# Refining a helical minibinder against a cyanobacterial sulfotransferase

A tyrosine, able both to pack with its ring and to hydrogen-bond with its hydroxyl, sat near the end of a helix on the target, a sulfotransferase from Cyanobacterium aponinum. Two helical stretches formed the site around it, which faced a 72-residue minibinder.

Target sequence (possibly a single domain): MILGIGLSKTGTKSLKEALQILGYKSLHLPSKQQLFSGNYEAFTDIPAYVYLTQLLTFYSKTRLICTTRNVDTWIESCREHFKPTNNAYFIELRNSVYGQSVFDEIVWRSAYKSHSLRLKVIAHYCNILFLPLESPNKWDLLCDFLNKSKPNVDYPKL

Starting binder: QEEETEEEEEELERRFKKAFIRVIYELMVYPKRSGNVSAEEFFERALERLKEILEEFEKEKKEIKEKSKKKK

Predicted complex (target, then binder):
Amino acid sequence: MILGIGLSKTGTKSLKEALQILGYKSLHLPSKQQLFSGNYEAFTDIPAYVYLTQLLTFYSKTRLICTTRNVDTWIESCREHFKPTNNAYFIELRNSVYGQSVFDEIVWRSAYKSHSLRLKVIAHYCNILFLPLESPNKWDLLCDFLNKSKPNVDYPKL
Amino acid sequence: QEEETEEEEEELERRFKKAFIRVIYELMVYPKRSGNVSAEEFFERALERLKEILEEFEKEKKEIKEKSKKKK
């Protein structure tokens, strides 16, 4: 199982598409039911991060990929993205990651730091690929980590 | 005897995977708390606990292998 445990707005949809190009049955923003269905080979975005402990218990072998982004550009992307929502699942996910469903820069910056600190601790046990959105070499990094041949297409820009 | 050693190592690995997942769970459910410790101090303490768990795992793994050699 491949788990993209980067925060939203760090290139998680592009990672899903990249994994699909590499031949993995991949899903971006999975439901809880989809996470535990056994029908997929990869998940990306915050559901994979929020349910990480349950996923590590459920799947016997996992590979972790953490997409990253410069915090200042990430905040501006989040400001545009995280509008108020009535979707119960998105509210639950935002509460789990940020502590509230309404965007606030101070709250989101705190969650960004906490996520980074958690991943540094987890990396002492789990092999994690850190994959910067800004990297010019994303195919090389991803393919070396997964032992795949580099495809003859540009890395997805979404 | 070798099968018993492999079984003991597999059981040991399952135990330490559970212990590691508990540390990850604690990291996930105790983001910032008002009052007692900084986030940085909290994560440093979690890292120290993880190192202790890994050291105990390696010690027990070595003991299992040494017992197997002495019984040969």
């Amino acid at each position: 199982m491949i788990l993209g445990i980067g925060l939203s707005k760090t290139g998680t949809k592009s990672l899903k598409e990249a994994l699909q190009i590499l031949g993995y049955k991949s899903l971006h923003l999975p439901s809880k039911q989809q996470l535990f269905s056994g029908n997929y080979e990869a998940f990306t975005d915050i559901p994979a991060y929020v349910y990480l402990t349950q996923l590590l218990t459920f799947y016997s072998k996992t590979r972790l990929i953490c997409t990253t982004r410069n915090v200042d550009t990430w905040i501006e992307s989040c400001r545009e993205h995280f509008k108020p929502t009535n979707n119960a699942y998105f509210i639950e996910l935002r509460n789990s990651v940020y502590g509230q469903s309404v965007f606030d820069e101070i709250v989101w910056r705190s969650a960004y730091k906490s996520h980074s600190l958690r991943l540094k601790v987890i990396a002492h046990y789990c092999n994690i690929l850190f994959l910067p959105l800004e990297s010019p070499n994303k195919w090389d990094l991803l393919c070396d980590f997964l032992n795949k041949s580099k495809p003859n297409v540009d890395y997805p820009k979404l | 005897q070798e099968e018993e050693t492999e079984e003991e190592e597999e059981e040991l690995e399952r135990r330490f995977k559970k212990a590691f997942i508990r540390v990850i769970y604690e990291l996930m459910v105790y983001p910032k708390r008002s009052g007692n410790v900084s986030a940085e101090e909290f994560f440093e303490r979690a890292l120290e606990r993880l190192k202790e768990i890994l050291e105990e795992f390696e010690k027990e793994k070595k003991e299992i292998k040494e017992k197997s050699k002495k019984k040969k």

All structures here were modeled, and every gain or loss in binding was a prediction drawn from those models rather than a measurement.

The binder's first helix lay against target Tyr49, Thr53, Leu56, Val121, Ile122 and Tyr125, while its second met target Leu117, Arg118, Val121 and His124. Each candidate was made from, and compared with, the best design so far, called the parent sequence. All changes were in the binder.

## Phe20Trp

Phe20Trp left predicted binding about level. Phenylalanine had rested on target Tyr125, and the larger indole also reached target Leu56 and Cys126. The extra contact brought no clear benefit, so the parent sequence stayed.

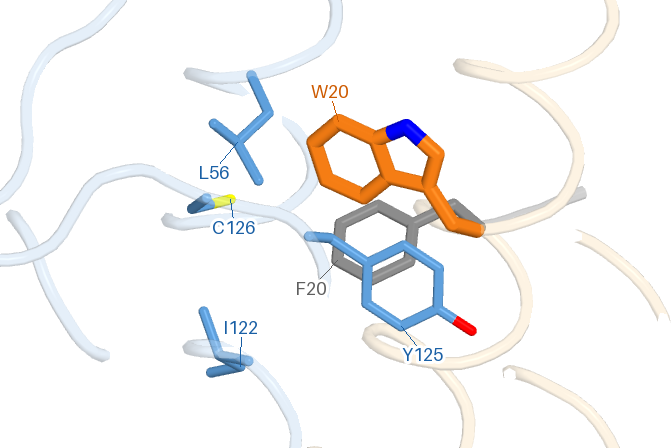
Phe20Trp beside target Leu56, Tyr125 and Cys126, with the old side chain gray, the new one orange and target residues blue. Throughout, dashed lines are the polar contacts of just the one model drawn; the discussion ignores those that don't recur across predictions.

## Phe20Leu and Pro31Phe

Phe20Leu with Pro31Phe gave a predicted loss, and the binder could not be placed reliably. Leucine removed the ring that had met target Tyr125. Pro31 had no lasting target contact, but its rigidity may have shaped the binder's loop. Either change could have been responsible.

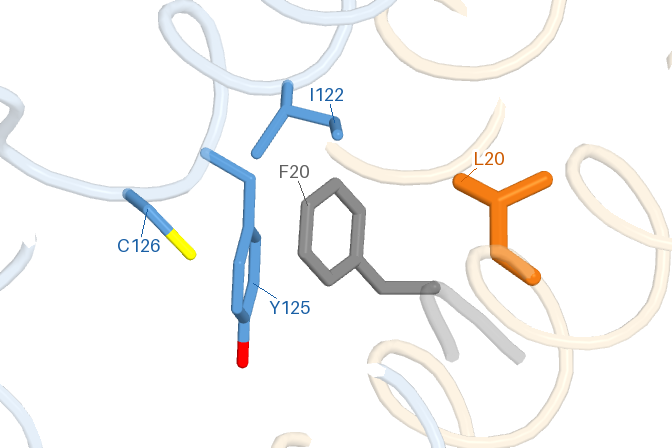
Phe20Leu, overlaid on the earlier pose, near target Ile122, Tyr125 and Cys126.

## Lys17Leu and Phe20Met

A predicted loss followed Lys17Leu and Phe20Met, with no dependable binding arrangement. Lys17 had hydrogen-bonded to the backbone of target Leu56, which a leucine side chain cannot do. Since the ring facing target Tyr125 went too, the cause remained open.

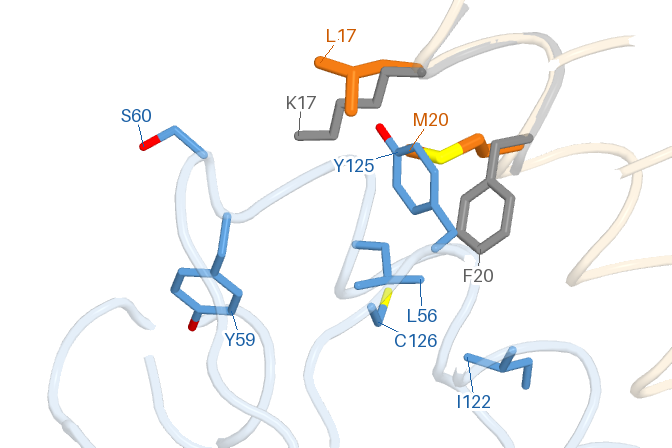
Lys17Leu and Phe20Met, overlaid on the earlier pose, near target Leu56, Tyr59 and Tyr125.

## Phe20Met and Glu48Gly

Phe20Met and Glu48Gly produced a predicted gain and became part of the parent sequence. Methionine kept the contact with target Tyr125, while position 48, in the second helix, had no stable target partner before or after. Elsewhere, binder Phe16 now met target Tyr125, Ile24 met target Leu56, and Leu27 met target Ile122. Flexible methionine may have let the helix settle closer, though neither change was tested alone.

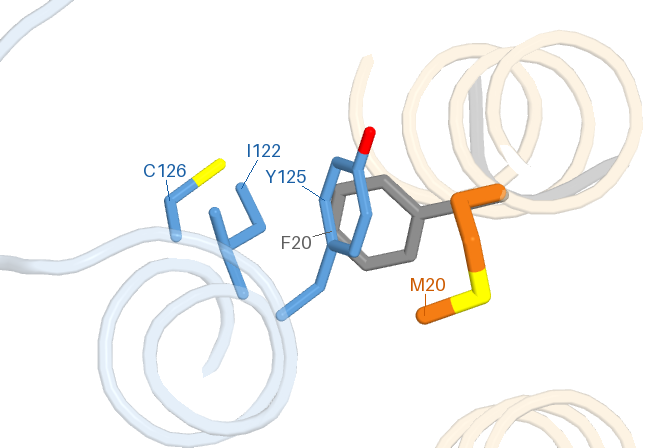
Phe20Met near target Ile122, Tyr125 and Cys126.

## Ile24Asn and Arg33Tyr

Ile24Asn with Arg33Tyr caused a large predicted loss. Ile24 had nestled among target Thr53, Leu56, Ile122 and Tyr125, whereas Arg33, in the loop, had no regular partner. The modeled placement became uncertain, plausibly because a polar amide is costly to bury among mostly nonpolar groups.

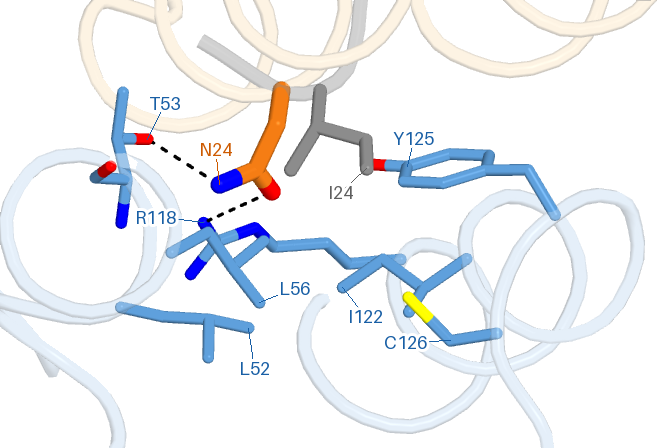
Ile24Asn among target Thr53, Leu56, Ile122 and Tyr125.

## Leu27Tyr and Arg33Leu

Pairing Leu27Tyr with Arg33Leu brought a steep predicted loss and no trustworthy pose. Leu27 had fitted against target Val121 and Ile122 while its backbone hydrogen-bonded to target Arg118. Tyrosine may have been too bulky there, although the loop change could also have contributed.

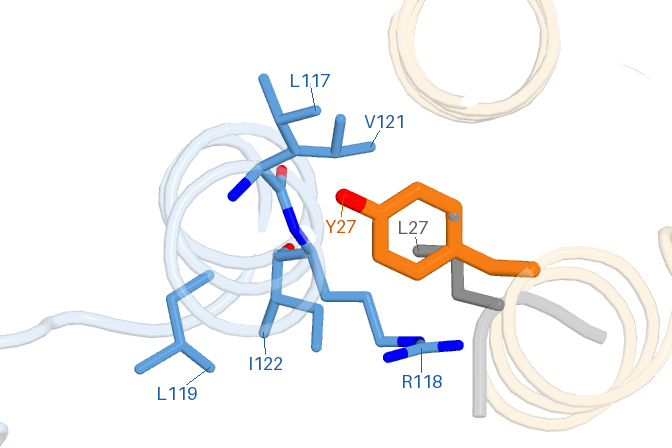
Leu27Tyr, overlaid on the earlier pose, near target Arg118, Val121 and Ile122.

## Arg33Asn

Arg33Asn made no real difference to predicted binding and was set aside. Neither side chain engaged the target consistently. Binder Glu40 formed a salt bridge with target Lys113 while binder Ile24 lost touch with target Leu56, shifts that may have offset each other.

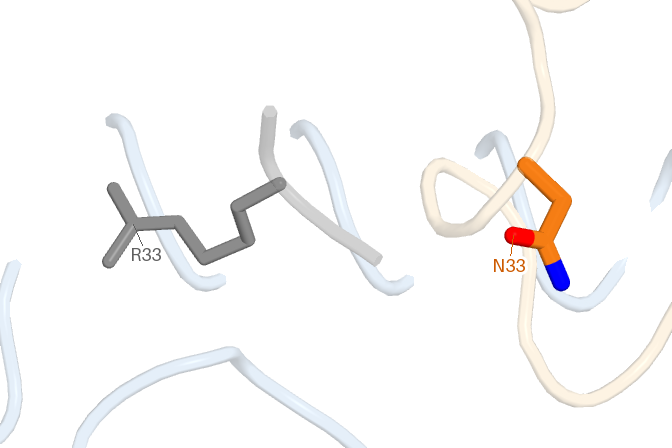
Arg33Asn, with the old binder overlaid on the new pose and no target residue close enough to draw.

## Met20Leu and Met28Val

Met20Leu and Met28Val led to a large predicted loss, leaving the binder's position unresolved. The methionines had reached target Tyr125 and Tyr49, respectively. Sulfur-containing chains sit well on aromatic rings, and shorter, branched replacements may have fitted poorly at either spot.

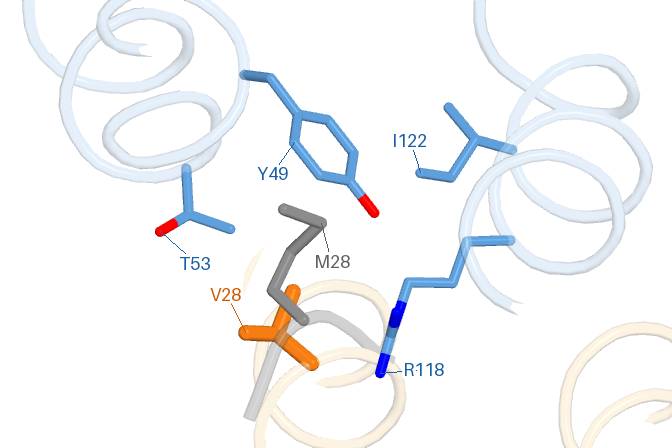
Met28Val, overlaid on the earlier pose, near target Tyr49, Thr53 and Arg118.

## Lys17Val

Lys17Val alone was enough for a severe predicted loss. Valine could not reproduce the hydrogen bond to the backbone of target Leu56, and no convincing pose emerged. This suggested that the lysine helped anchor the first helix, although valine's low helix propensity may also have mattered.

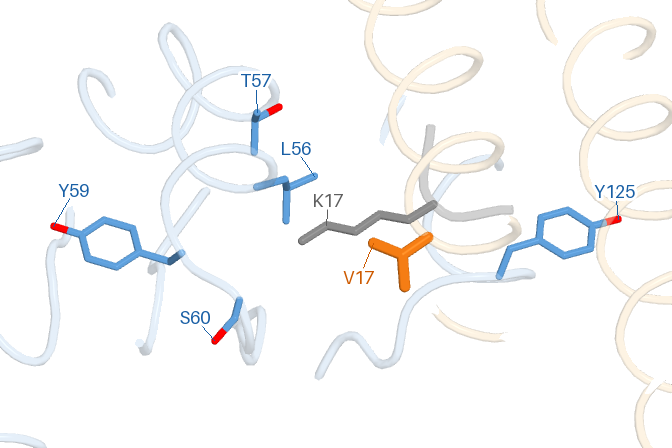
Lys17Val near target Leu56, Tyr59 and Tyr125.

## Leu50Met

Leu50Met earned a predicted gain and entered the parent sequence. Both side chains lay against target Val121 from the second helix, but the longer, unbranched methionine perhaps adapted better to that surface. Binder Ile21 picked up target Thr53, while Ile24 lost target Tyr125 and Leu47 lost target Val121, so added contact alone did not explain the result.

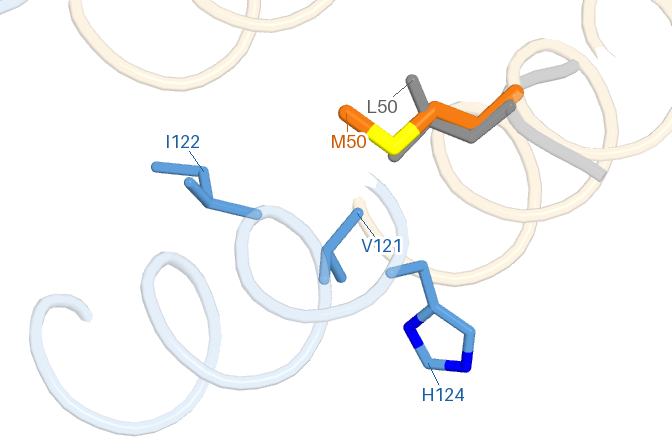
Leu50Met near target Val121, Ile122 and His124.

## Ile21Met and Tyr30Ile

Ile21Met with Tyr30Ile registered a predicted loss. Position 21 kept target Leu56 but traded target Thr53 for Tyr125, and binder Ile24 likewise left that threonine for the tyrosine. In the loop, the backbone of Tyr30 had hydrogen-bonded to target Arg118, which isoleucine only grazed. Binder Lys17 also lost a hydrogen bond to the backbone of target Tyr59. The lost polar links probably outweighed the new packing.

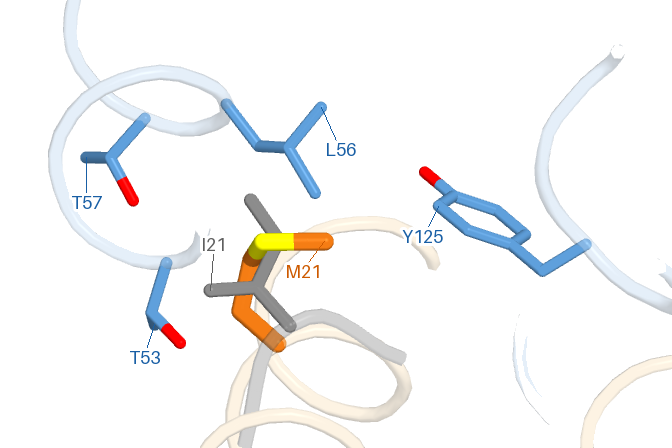
Ile21Met near target Thr53, Leu56 and Tyr125.

## Phe16Tyr and Leu47Ser

With Phe16Tyr and Leu47Ser, predicted binding held steady, and the parent sequence was retained. Tyrosine preserved the aromatic contact with target Tyr125. Leu47 had leaned on target His124, whereas serine merely brushed it and target Val121, suggesting that bulk there was dispensable.

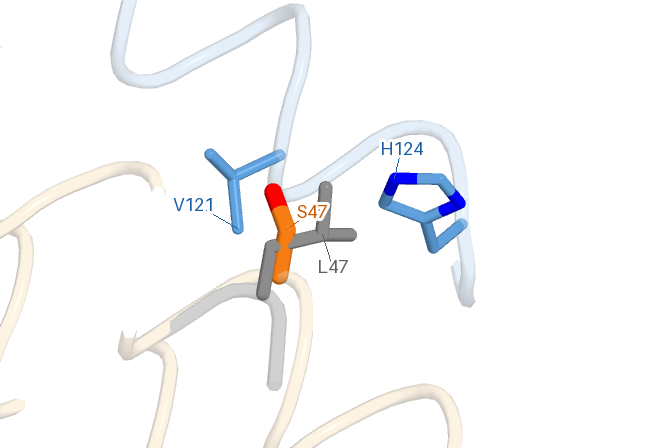
Leu47Ser near target Val121 and His124.

## Phe16Leu and Leu27Ala

Phe16Leu and Leu27Ala were neutral in the prediction and were not kept. Leucine still met target Tyr125. Alanine lost target Ile122 but retained target Val121 and the backbone hydrogen bond to target Arg118. Binder Phe43 and Ala46 closed in on target Val121, and Lys17 on target Tyr125, perhaps compensating for the smaller side chains.

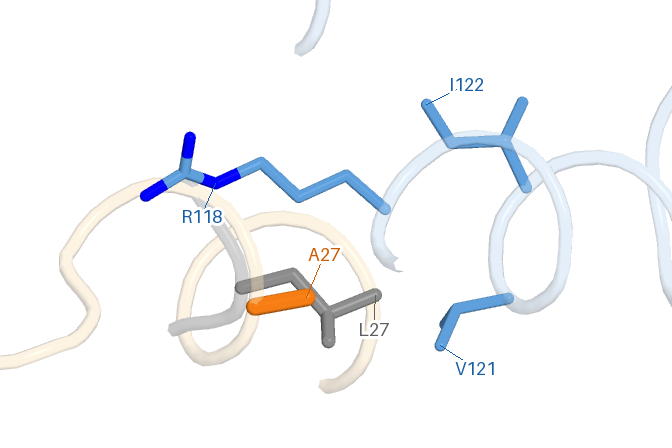
Leu27Ala near target Arg118, Val121 and Ile122.

## Leu27Glu and Met28Trp

A heavy predicted loss came from Leu27Glu and Met28Trp, with no reliable placement. Glutamate put a charge where leucine had met nonpolar target Val121 and Ile122, and tryptophan added bulk where methionine had met target Tyr49. Either could have disrupted the fit, even with positive target Arg118 nearby.

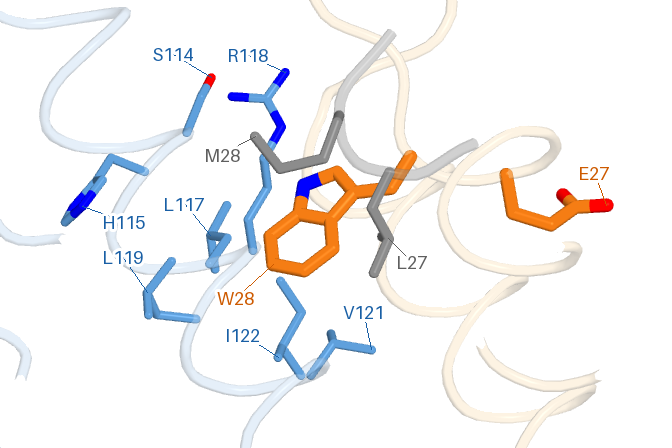
Leu27Glu and Met28Trp, overlaid on the earlier pose, near target Arg118, Val121 and Ile122.

## Leu27Val and Arg33Asn

Leu27Val with Arg33Asn yielded a predicted gain, and both joined the parent sequence. Valine gave up target Ile122, kept target Val121, and now packed against target Arg118 while preserving the backbone hydrogen bond to it. Binder Ile24 regained target Tyr125, and Leu47 regained target Val121. Asn33 still had no persistent contact. Its earlier neutrality hinted that compact valine helped, but that test had used a different parent sequence.

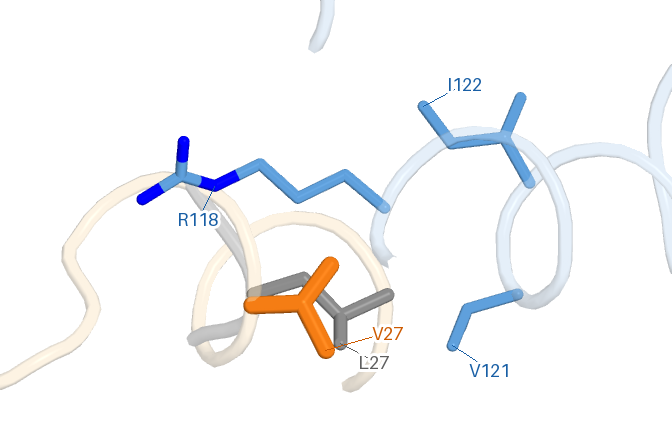
Leu27Val near target Arg118, Val121 and Ile122.

## Lys17Leu

On its own, Lys17Leu incurred a large predicted loss. Leucine maintained the lysine's packing on target Tyr125, and binder Ile24 gained target Leu56, but the hydrogen bond to that residue's backbone vanished. Because leucine suits helices well, this pointed to the missing amino group as the weakness it shared with valine.

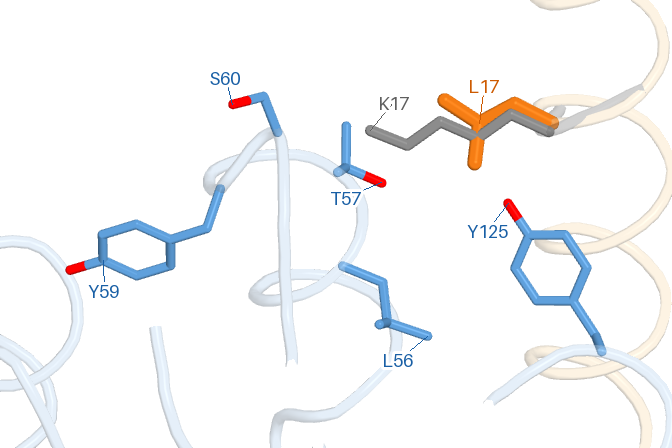
Lys17Leu near target Leu56, Tyr59 and Tyr125.

## Phe16Tyr and Leu47Ser in the Val27, Asn33 background

Phe16Tyr and Leu47Ser now delivered a predicted gain and were adopted. Tyr16 stayed on target Tyr125. Leu47 had packed against target Val121 and His124, while serine only skimmed those residues and target Lys120. These contacts did not account for the improvement. The same pair had been neutral before Leu27Val and Arg33Asn, so its value seemed to depend on the surrounding sequence.

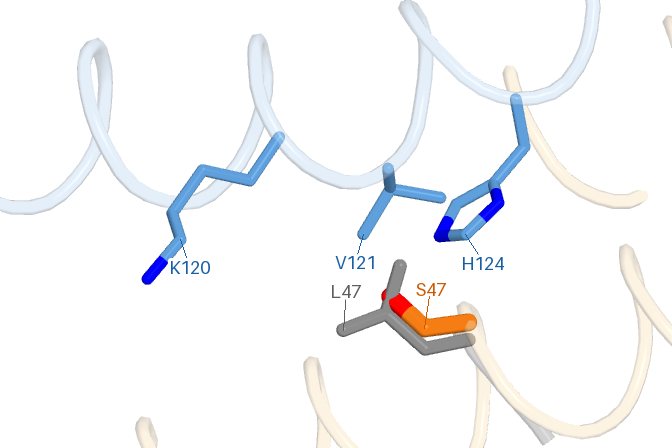
Leu47Ser near target Lys120, Val121 and His124.

## The final design

The best design overall carried Phe16Tyr, Phe20Met, Leu27Val, Arg33Asn, Leu47Ser, Glu48Gly and Leu50Met. It showed a large predicted gain over the start, with a confidently modeled interface.

Final binder: QEEETEEEEEELERRYKKAMIRVIYEVMVYPKNSGNVSAEEFFERASGRMKEILEEFEKEKKEIKEKSKKKK

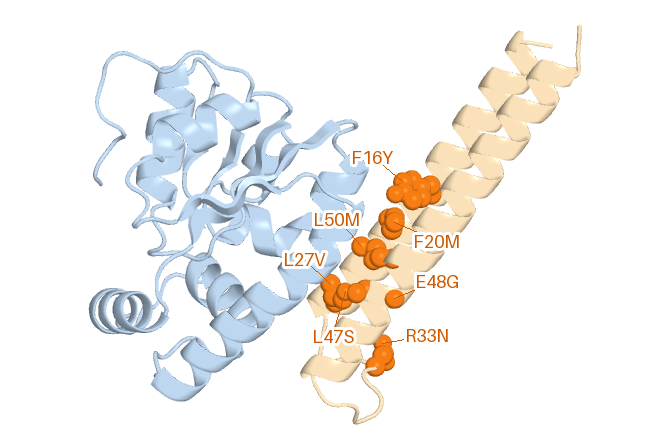
The final complex, with the target pale blue, the binder pale orange and side chains that differ from the start as orange spheres.

## What the predictions favored

On the binder's first helix, the predictions favored lysine at 17, hydrogen-bonding to the backbone of target Leu56. Aromatic Tyr16 and flexible Met20 covered target Tyr125. Nonpolar Ile21 and Ile24 lay across target Leu56, Thr53 and Ile122, with binder Tyr25 also on that threonine and Met28 reaching target Tyr49. A compact nonpolar residue at 27 suited target Val121, and the backbones of binder positions 27 and 30 held target Arg118.

On the second helix, the models favored nonpolar Phe43, Ala46 and Met50 around target Val121. Phe43 also covered target Leu117 and Arg118, while Met50 and Lys51 met target His124. Small serine sufficed at binder position 47.

The clearest thing to avoid was a nonpolar replacement for binder Lys17. Paired changes also cautioned, less conclusively, against leucine at 20, a polar residue at 24, bulk or charge at 27, and replacing Ile21, Met28, Tyr30 or Pro31.